The target is the FAD assembly factor SdhE from Legionellaceae.

Target sequence: MNIEERKAKIRWQSRRGMLELDVILERFLKARLNDMTTLELDVFEAVLNNPDPDLYAWLMGYESSSNKEFADCVTTIRSYNQFKSID

Starting minibinder sequence: SLSEAEILDIFIKKYEHFLRRLENAKSLEEARRIVIEESEEGKKLDELLGKNRNYFGGIKVLASMIKSEDDLKFIIEVIKMKIADLKAKKKAAQ

Predicted starting complex, target first:
Amino acid sequence: MNIEERKAKIRWQSRRGMLELDVILERFLKARLNDMTTLELDVFEAVLNNPDPDLYAWLMGYESSSNKEFADCVTTIRSYNQFKSID
Amino acid sequence: SLSEAEILDIFIKKYEHFLRRLENAKSLEEARRIVIEESEEGKKLDELLGKNRNYFGGIKVLASMIKSEDDLKFIIEVIKMKIADLKAKKKAAQ
Repeated sequence: MNIEERKAKIRWQSRRGMLELDVILERFLKARLNDMTTLELDVFEAVLNNPDPDLYAWLMGYESSSNKEFADCVTTIRSYNQFKSID
Repeated sequence: SLSEAEILDIFIKKYEHFLRRLENAKSLEEARRIVIEESEEGKKLDELLGKNRNYFGGIKVLASMIKSEDDLKFIIEVIKMKIADLKAKKKAAQ
């Protein structure tokens, strides 16, 4: 798979069905997709392979993954979205 | 019972209505109110017809993400992408 095909697959995988997740992920992708390293893409895809309830809890800041790589990736994604949510 | 394509059409029309309301909003406060109203209606519709696919779910917190006109513009762009994705799904289901 060439890099443009991989990017298209990642954009498709990032559209989840929960509009909140779609907004959060699209902001991150717009900022970073074109300059992520292969290792960063590998971790990001691995994060996307988790179910939407887990992604929602992580990206909204309600929970953290026990996987350190996932937790660091989520922290980075959140940094593009300036969360000041009030529960 | 409704076919998958018929269900998708209902959600496409729901998203198109949501988009039009946001595009016509006269203030950020009105846009936030629209998000909350549409989220409450959409959640019920997802429970009845979406078959746990969340075709319209998970938008309530978007109201807290509308802090500027640029935020609203970005959300509108994502909704347009969602409508396009649903239309492609409907075509594939026919």

All structures and binding changes described here are computational predictions, not experimental observations.

From what the model says, Met81Gln in the binder's fourth helix likely has little effect on binding. The methionine only grazes target Arg15 and Glu26, whereas the glutamine settles against Arg15. That small adjustment brings no clear advantage, and the starting design remains the running best.

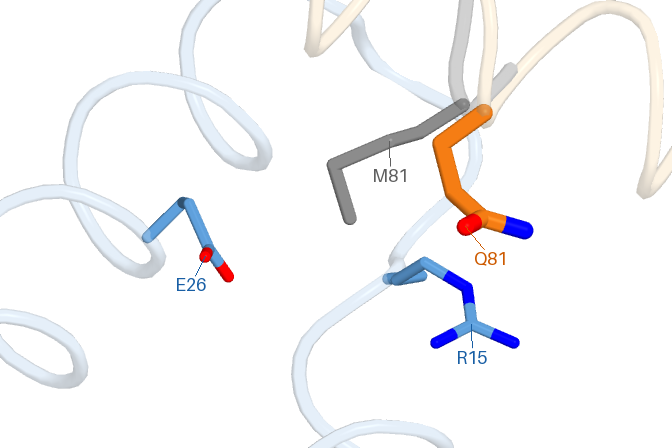
Met81Gln beside target Arg15 and Glu26, with the old side chain in gray, the new one in orange and target residues in blue. Only one of the repeated predictions is pictured each time, with dashes for its possible hydrogen bonds; some don't hold up in repeat predictions, and the text doesn't count them.

For Ile59Leu, in the binder's third helix, the prediction is that binding holds. Both isomers rest against target Leu19, so this hydrophobic contact seems to accept either shape, although binder Val61 loses its contact with target Glu20. The isoleucine stays.

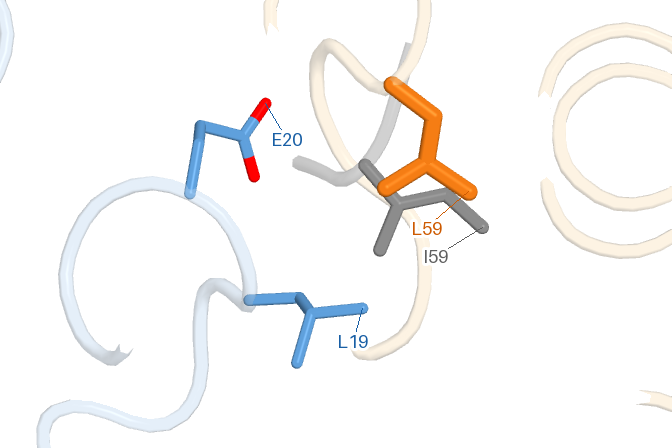
Ile59Leu with target Leu19 and Glu20.

With Tyr55Gln in place, the binder is predicted to outbind the running best. This loop tyrosine has no stable target contact, and the glutamine only brushes target Gly17. More happens elsewhere: binder Ile36 and Ala63 reach target Ile86, and binder Val61 exchanges target Glu20 for Phe83. The smaller side chain may let the binder seat itself differently. This variant becomes the running best.

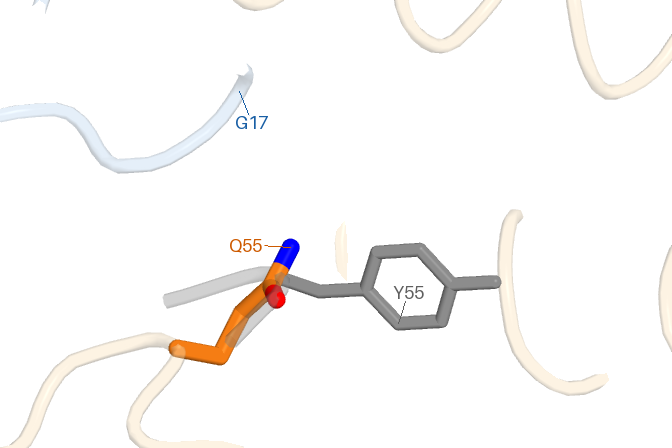
Tyr55Gln near target Gly17, with the old binder superimposed on the new pose.

What Met65Ile and Lys82Arg together produce is weaker predicted binding. In the third helix, Met65 lies against target Ile24 and Phe83, while the shorter, branched isoleucine merely skims target Val23, Arg27 and Asn81. Binder Arg82 keeps the lysine's hydrogen bond to the backbone of target Gly17 and adds packing there, but contacts with target Ile86 and Lys30 disappear elsewhere. Losing the methionine's reach looks the likelier cause, though the pair cannot establish that. Neither substitution is kept.

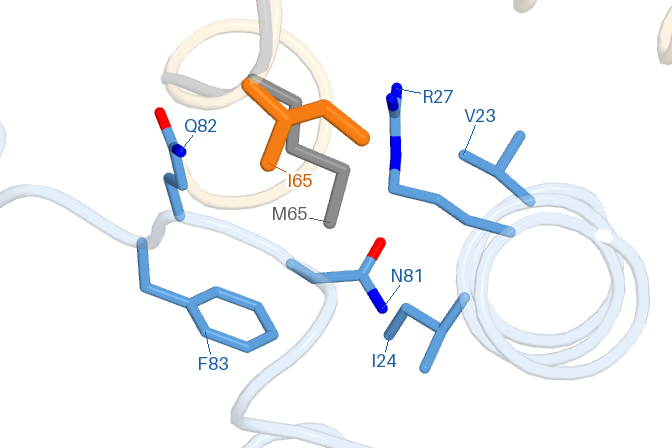
Met65Ile among target Val23, Ile24, Arg27, Asn81 and Phe83.

According to the model, Gly58Asn with Asp71Gln likely diminishes binding greatly. The variant cannot be placed reliably on the target, so only the old contacts offer clues. Loop residue Gly58 sits close to target Glu20, Tyr56 and Met60, where a side chain may not fit. Asp71, in the fourth helix, forms a salt bridge with target Arg27 that a neutral amide cannot reproduce. Either change could be responsible, and both are dropped.

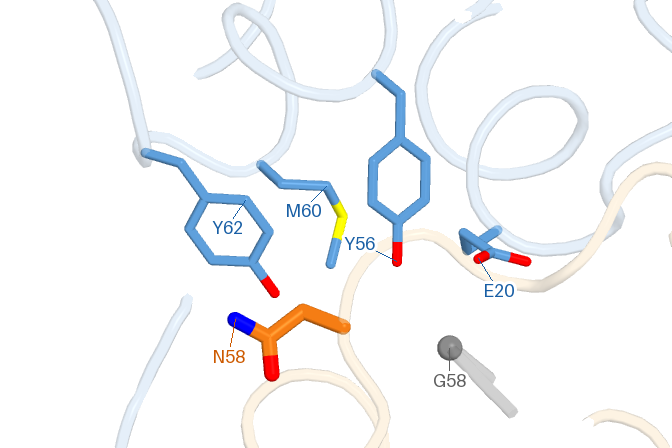
Gly58Asn laid onto the earlier pose, near target Glu20, Tyr56, Met60 and Tyr62.

For Leu62Phe combined with Asp71Asn, predicted binding worsens sharply, again without a trustworthy pose. From the third helix, Leu62 nestles against target Leu19, Glu20 and Val23, and an aromatic ring may be too bulky for that space. Asparagine preserves the size of binder Asp71 but removes the charge that pairs with target Arg27. The two effects cannot be separated, and the running best stands.

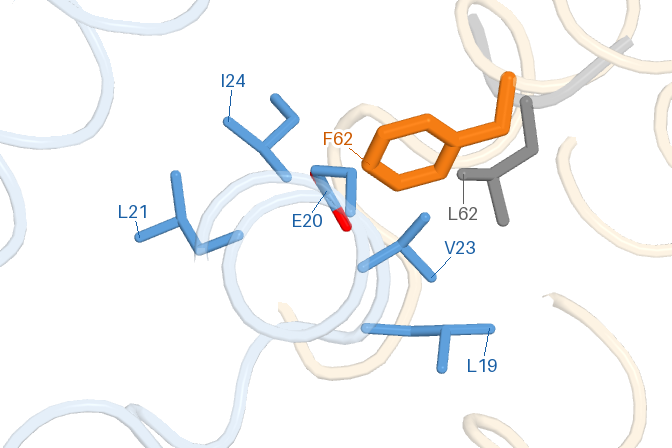
Leu62Phe laid onto the earlier pose, with target Leu19, Glu20, Leu21, Val23 and Ile24.

With Gly58Ser alone, the binder is expected to underperform the running best. The serine still lightly touches target Glu20 and Tyr56 but no longer Met60, and binder Ile36 and Ala63 come away from target Ile86. Even a small side chain seems unwelcome, perhaps because the loop needs glycine's compactness or backbone freedom. The glycine is retained.

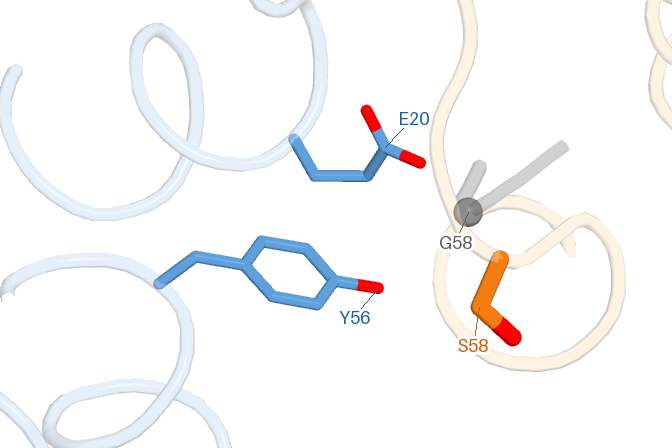
Gly58Ser beside target Glu20 and Tyr56.

What Lys67Gln and Val78Arg produce in the model is much weaker binding. At loop position 67, glutamine keeps the contact with target Gln82 but loses Lys84. In the fourth helix, Val78 fits against target Asp22, Val23 and Glu26; arginine gives up Asp22 and forms a salt bridge with Glu26. New hydrogen bonds reach target Tyr56 and Gln82, while binder Ile75 loses its packing on target Val23. The polar gains may fail to repay a disturbed hydrophobic fit, and the pair is discarded.

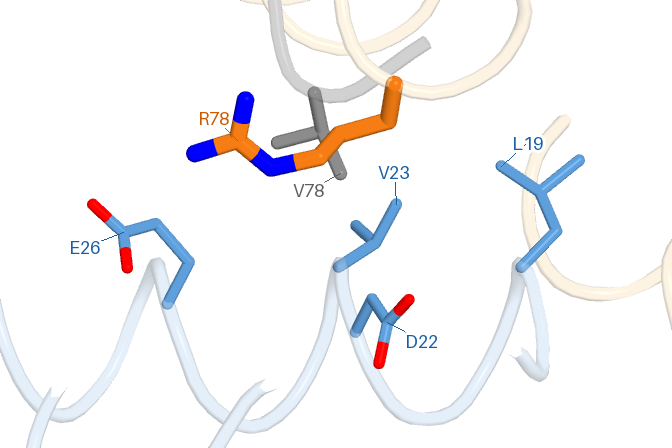
Val78Arg with target Leu19, Asp22, Val23 and Glu26.

From what the model says, Asn52Gly with Met81Gln likely enhances binding. Loop position 52 has no persistent target contact with either residue. At position 81, packing shifts from target Glu26 to Arg15, while the binder's recently acquired contacts through Ile36, Val61 and Ala63 are lost. The contacts do not readily explain the gain. Met81Gln was neutral earlier, which hints at a role for the glycine, but that was in a different background. Both substitutions enter the running best.

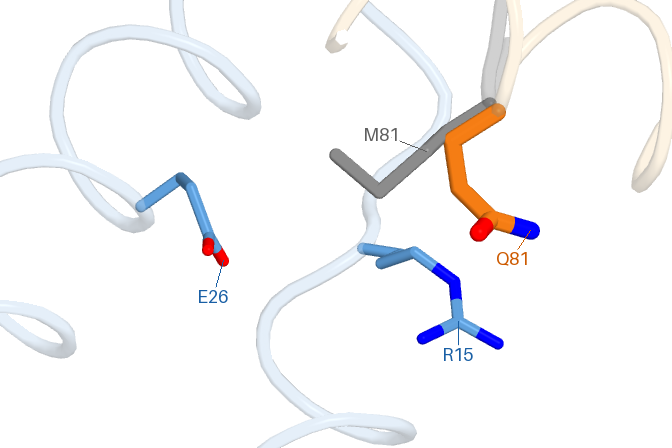
Met81Gln with target Arg15 and Glu26.

When Gln55Leu is paired with Leu62Lys, computed binding falls steeply, and no dependable pose emerges. The loop glutamine had only a glancing contact with target Gly17, whereas Leu62 was lodged against target Leu19, Glu20 and Val23. Lysine might pair with that glutamate, but burying its charge beside two hydrophobic side chains is probably costly. Neither substitution is isolated here, and neither is kept.

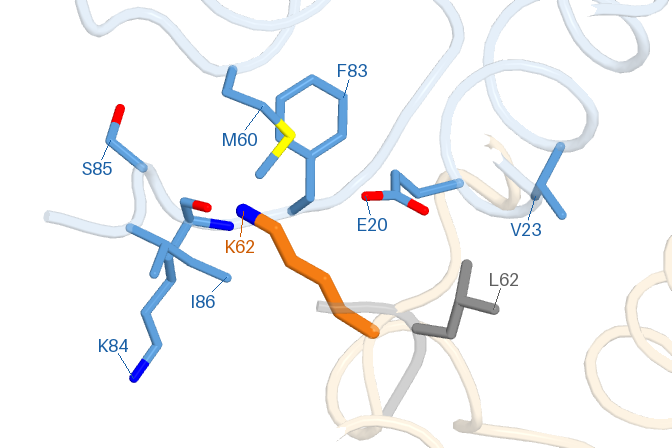
Leu62Lys laid onto the earlier pose, near target Glu20, Val23, Met60 and Phe83.

With Lys51Gly in place, the binder is predicted to fall short of the running best. Neither residue at this loop position holds a contact with the target, so the interface offers no explanation. Extra backbone flexibility is one possible cost. The lysine stays.

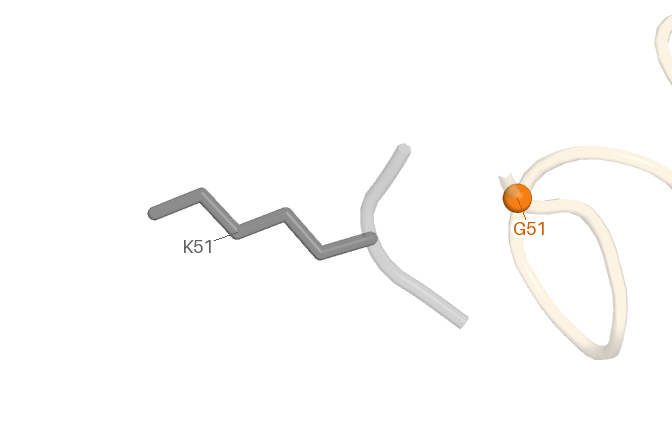
Lys51Gly, with the old binder superimposed on the new pose and no target residue near enough to draw.

What Arg53Lys and Asn54His produce together is tighter predicted binding. Binder position 53, previously without a stable contact, now brushes target Gly17 and Asp52, and position 54 shifts its light contact from target Met18 to Gly17. More tellingly, binder Gln55 gains a backbone-to-backbone hydrogen bond with target Gly17, and binder Phe18 closes onto target Leu19. The pair probably acts by settling the binder's loop against the target's, and both are carried into the running best.

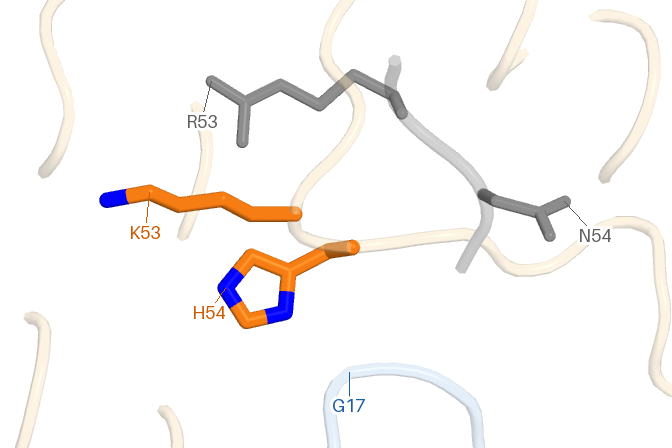
Arg53Lys and Asn54His near target Gly17, with the old binder superimposed on the new pose.

By the model's account, Ile75Val likely diminishes binding severely. This fourth-helix isoleucine packs against target Val23, which valine, one carbon shorter, can scarcely reach. The backbone hydrogen bond between binder Gln55 and target Gly17 also disappears. So large a penalty suggests that close packing here helps position the rest of the interface. The isoleucine is retained.

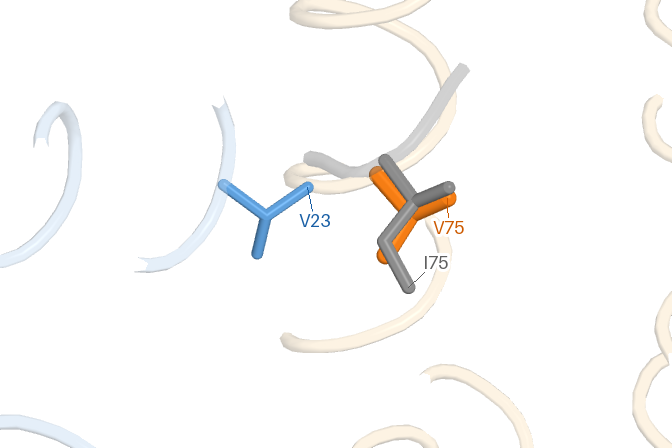
Ile75Val facing target Val23.

For Leu62Tyr with Asp85Gly, predicted binding is far poorer, and the bound arrangement is uncertain. Tyrosine puts a large ring where leucine fitted against target Leu19, Glu20 and Val23. Glycine removes the aspartate's packing and salt bridge with target Arg15, and may also destabilize the binder's fourth helix. Both are plausible liabilities, and the variant is set aside.

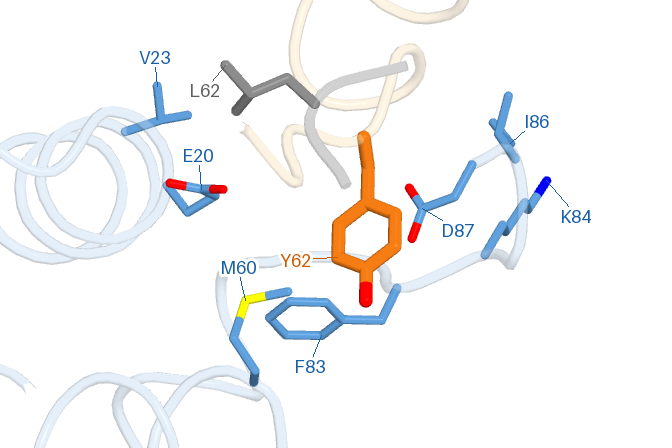
Leu62Tyr among target residues including Glu20, Val23, Met60 and Phe83.

With Gln81Ile in place, the binder is expected to trail the running best. Glutamine lies against target Arg15, whereas isoleucine hardly meets it. A flexible, polar side chain presumably follows the arginine better than a branched hydrophobic one, so glutamine stays.

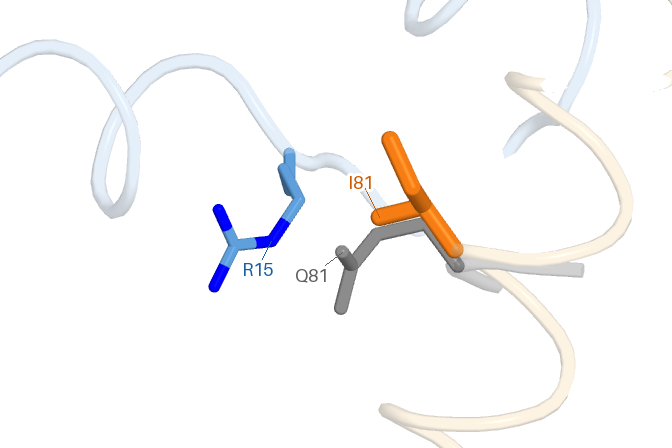
Gln81Ile beside target Arg15.

What Ile59Val and Ile79Asp produce is weaker modelled binding. The two isoleucines converge on target Leu19 from the third and fourth helices. Valine maintains its contact, but aspartate nearly loses touch, and the hydrogen bond from binder Gln55 to target Gly17 is lost. A carboxylate beside a leucine is the more obvious mismatch, although it is not tested alone. Neither substitution goes forward.

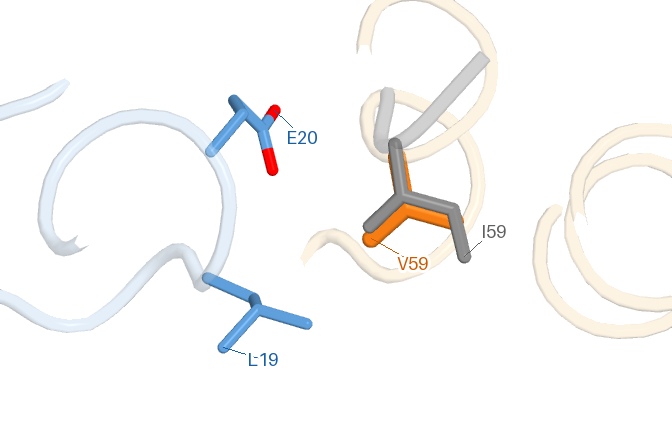
Ile59Val with target Leu19 and Glu20.

From what the model says, Leu62Tyr by itself likely weakens binding drastically. Where leucine sat against target Leu19, Glu20 and Val23, tyrosine leaves no convincing pose. It is therefore sufficient for a loss like the one seen alongside Asp85Gly, whose own cost remains unknown. The site seems to need both leucine's size and its nonpolar character, and the running best is unchanged.

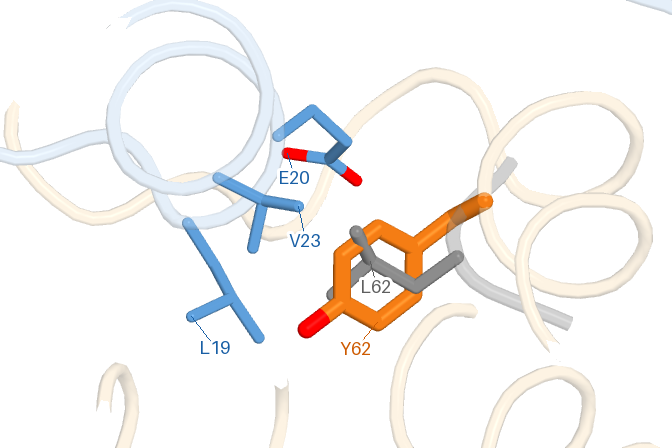
Leu62Tyr with target Leu19, Glu20 and Val23.

In the case of Ile59Ala with Gln81Glu, computed binding worsens greatly. Alanine no longer reaches target Leu19 and only grazes Glu20, while the new glutamate loses target Arg15 despite their complementary charges. The binder's loop forms new backbone hydrogen bonds to target Leu19 and Glu20, but binder Gln55 releases target Gly17 and Met18, and binder Tyr15 leaves target Leu19. The new bonds apparently cannot replace the lost contacts, and both substitutions are dropped.

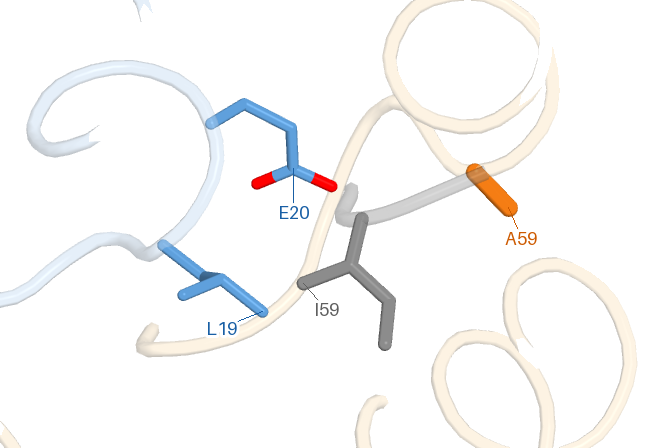
Ile59Ala near target Leu19 and Glu20.

With Gln55Met and Asp85Glu in place, the binder is predicted to underperform the running best by a wide margin. Methionine loses the backbone hydrogen bond to target Gly17 and the packing on Met18. The longer glutamate retains the salt bridge with target Arg15 but approaches the like charge of target Asp22. Binder His54 picks up target Met18 and Glu20, and binder Lys82 moves its hydrogen bond from target Arg16 to Gly17, yet binder Tyr15 and Phe18 both leave target Leu19. Loop rearrangement and charge repulsion may each contribute, and neither substitution is kept.

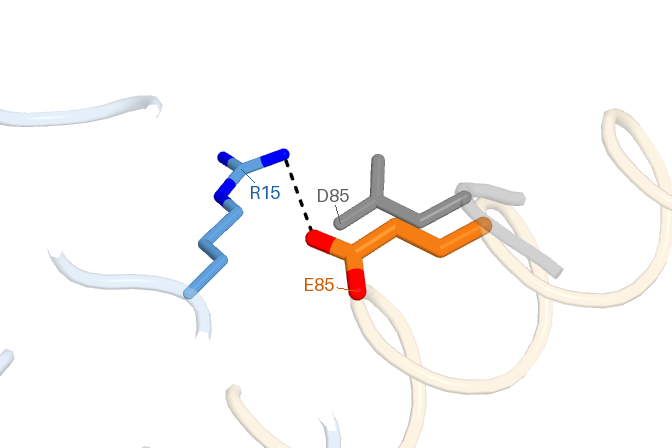
Asp85Glu beside target Arg15.

The best design overall carries Asn52Gly, Arg53Lys, Asn54His, Tyr55Gln and Met81Gln. Its interface is modelled with confidence, and it is predicted to bind far better than the starting design.

Final sequence: SLSEAEILDIFIKKYEHFLRRLENAKSLEEARRIVIEESEEGKKLDELLGKGKHQFGGIKVLASMIKSEDDLKFIIEVIKQKIADLKAKKKAAQ

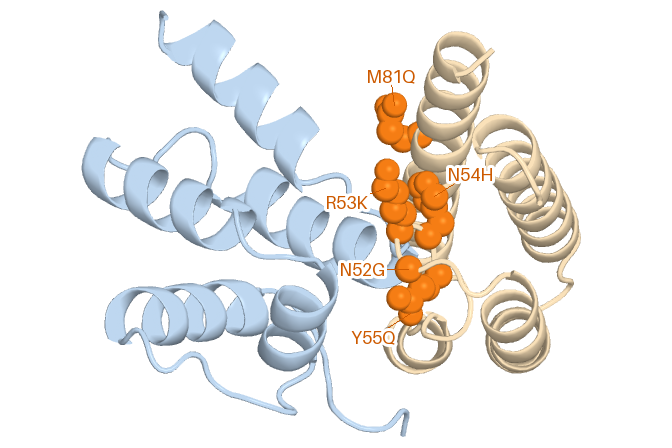
The final complex, with the target in pale blue, the binder in pale orange and side chains that differ from the start as orange spheres.

What the predictions favor against SdhE is a closely fitted hydrophobic surface over target Leu19 and Val23. Binder Tyr15, Phe18, Ile59 and Ile79 gather around the former, Phe74, Ile75 and Val78 cover the latter, and Leu62 spans both. Leucine is preferred at 62 and isoleucine at 75, while 59 accepts either. Alongside, binder Met65 reaches target Ile24 and Phe83. Around this core, the favored design pairs binder Asp71 with target Arg27, binder Lys82 with target Asp22, and binder Asp85 and a neutral Gln81 with target Arg15, although the individual worth of the salt bridges is untested.

Every predicted gain involves the binder's loop at positions 52 to 55, which ends up with Gln55 bonded to the backbone of target Gly17. Nearby, Lys51 and Gly58 are best left alone. The predictions argue against tyrosine at 62 or a shorter side chain at 75 and, less directly because the substitutions came in pairs, against phenylalanine at 62, alanine at 59 and charges at 62, 78 or 79. They favor refining the loop while keeping the hydrophobic core intact.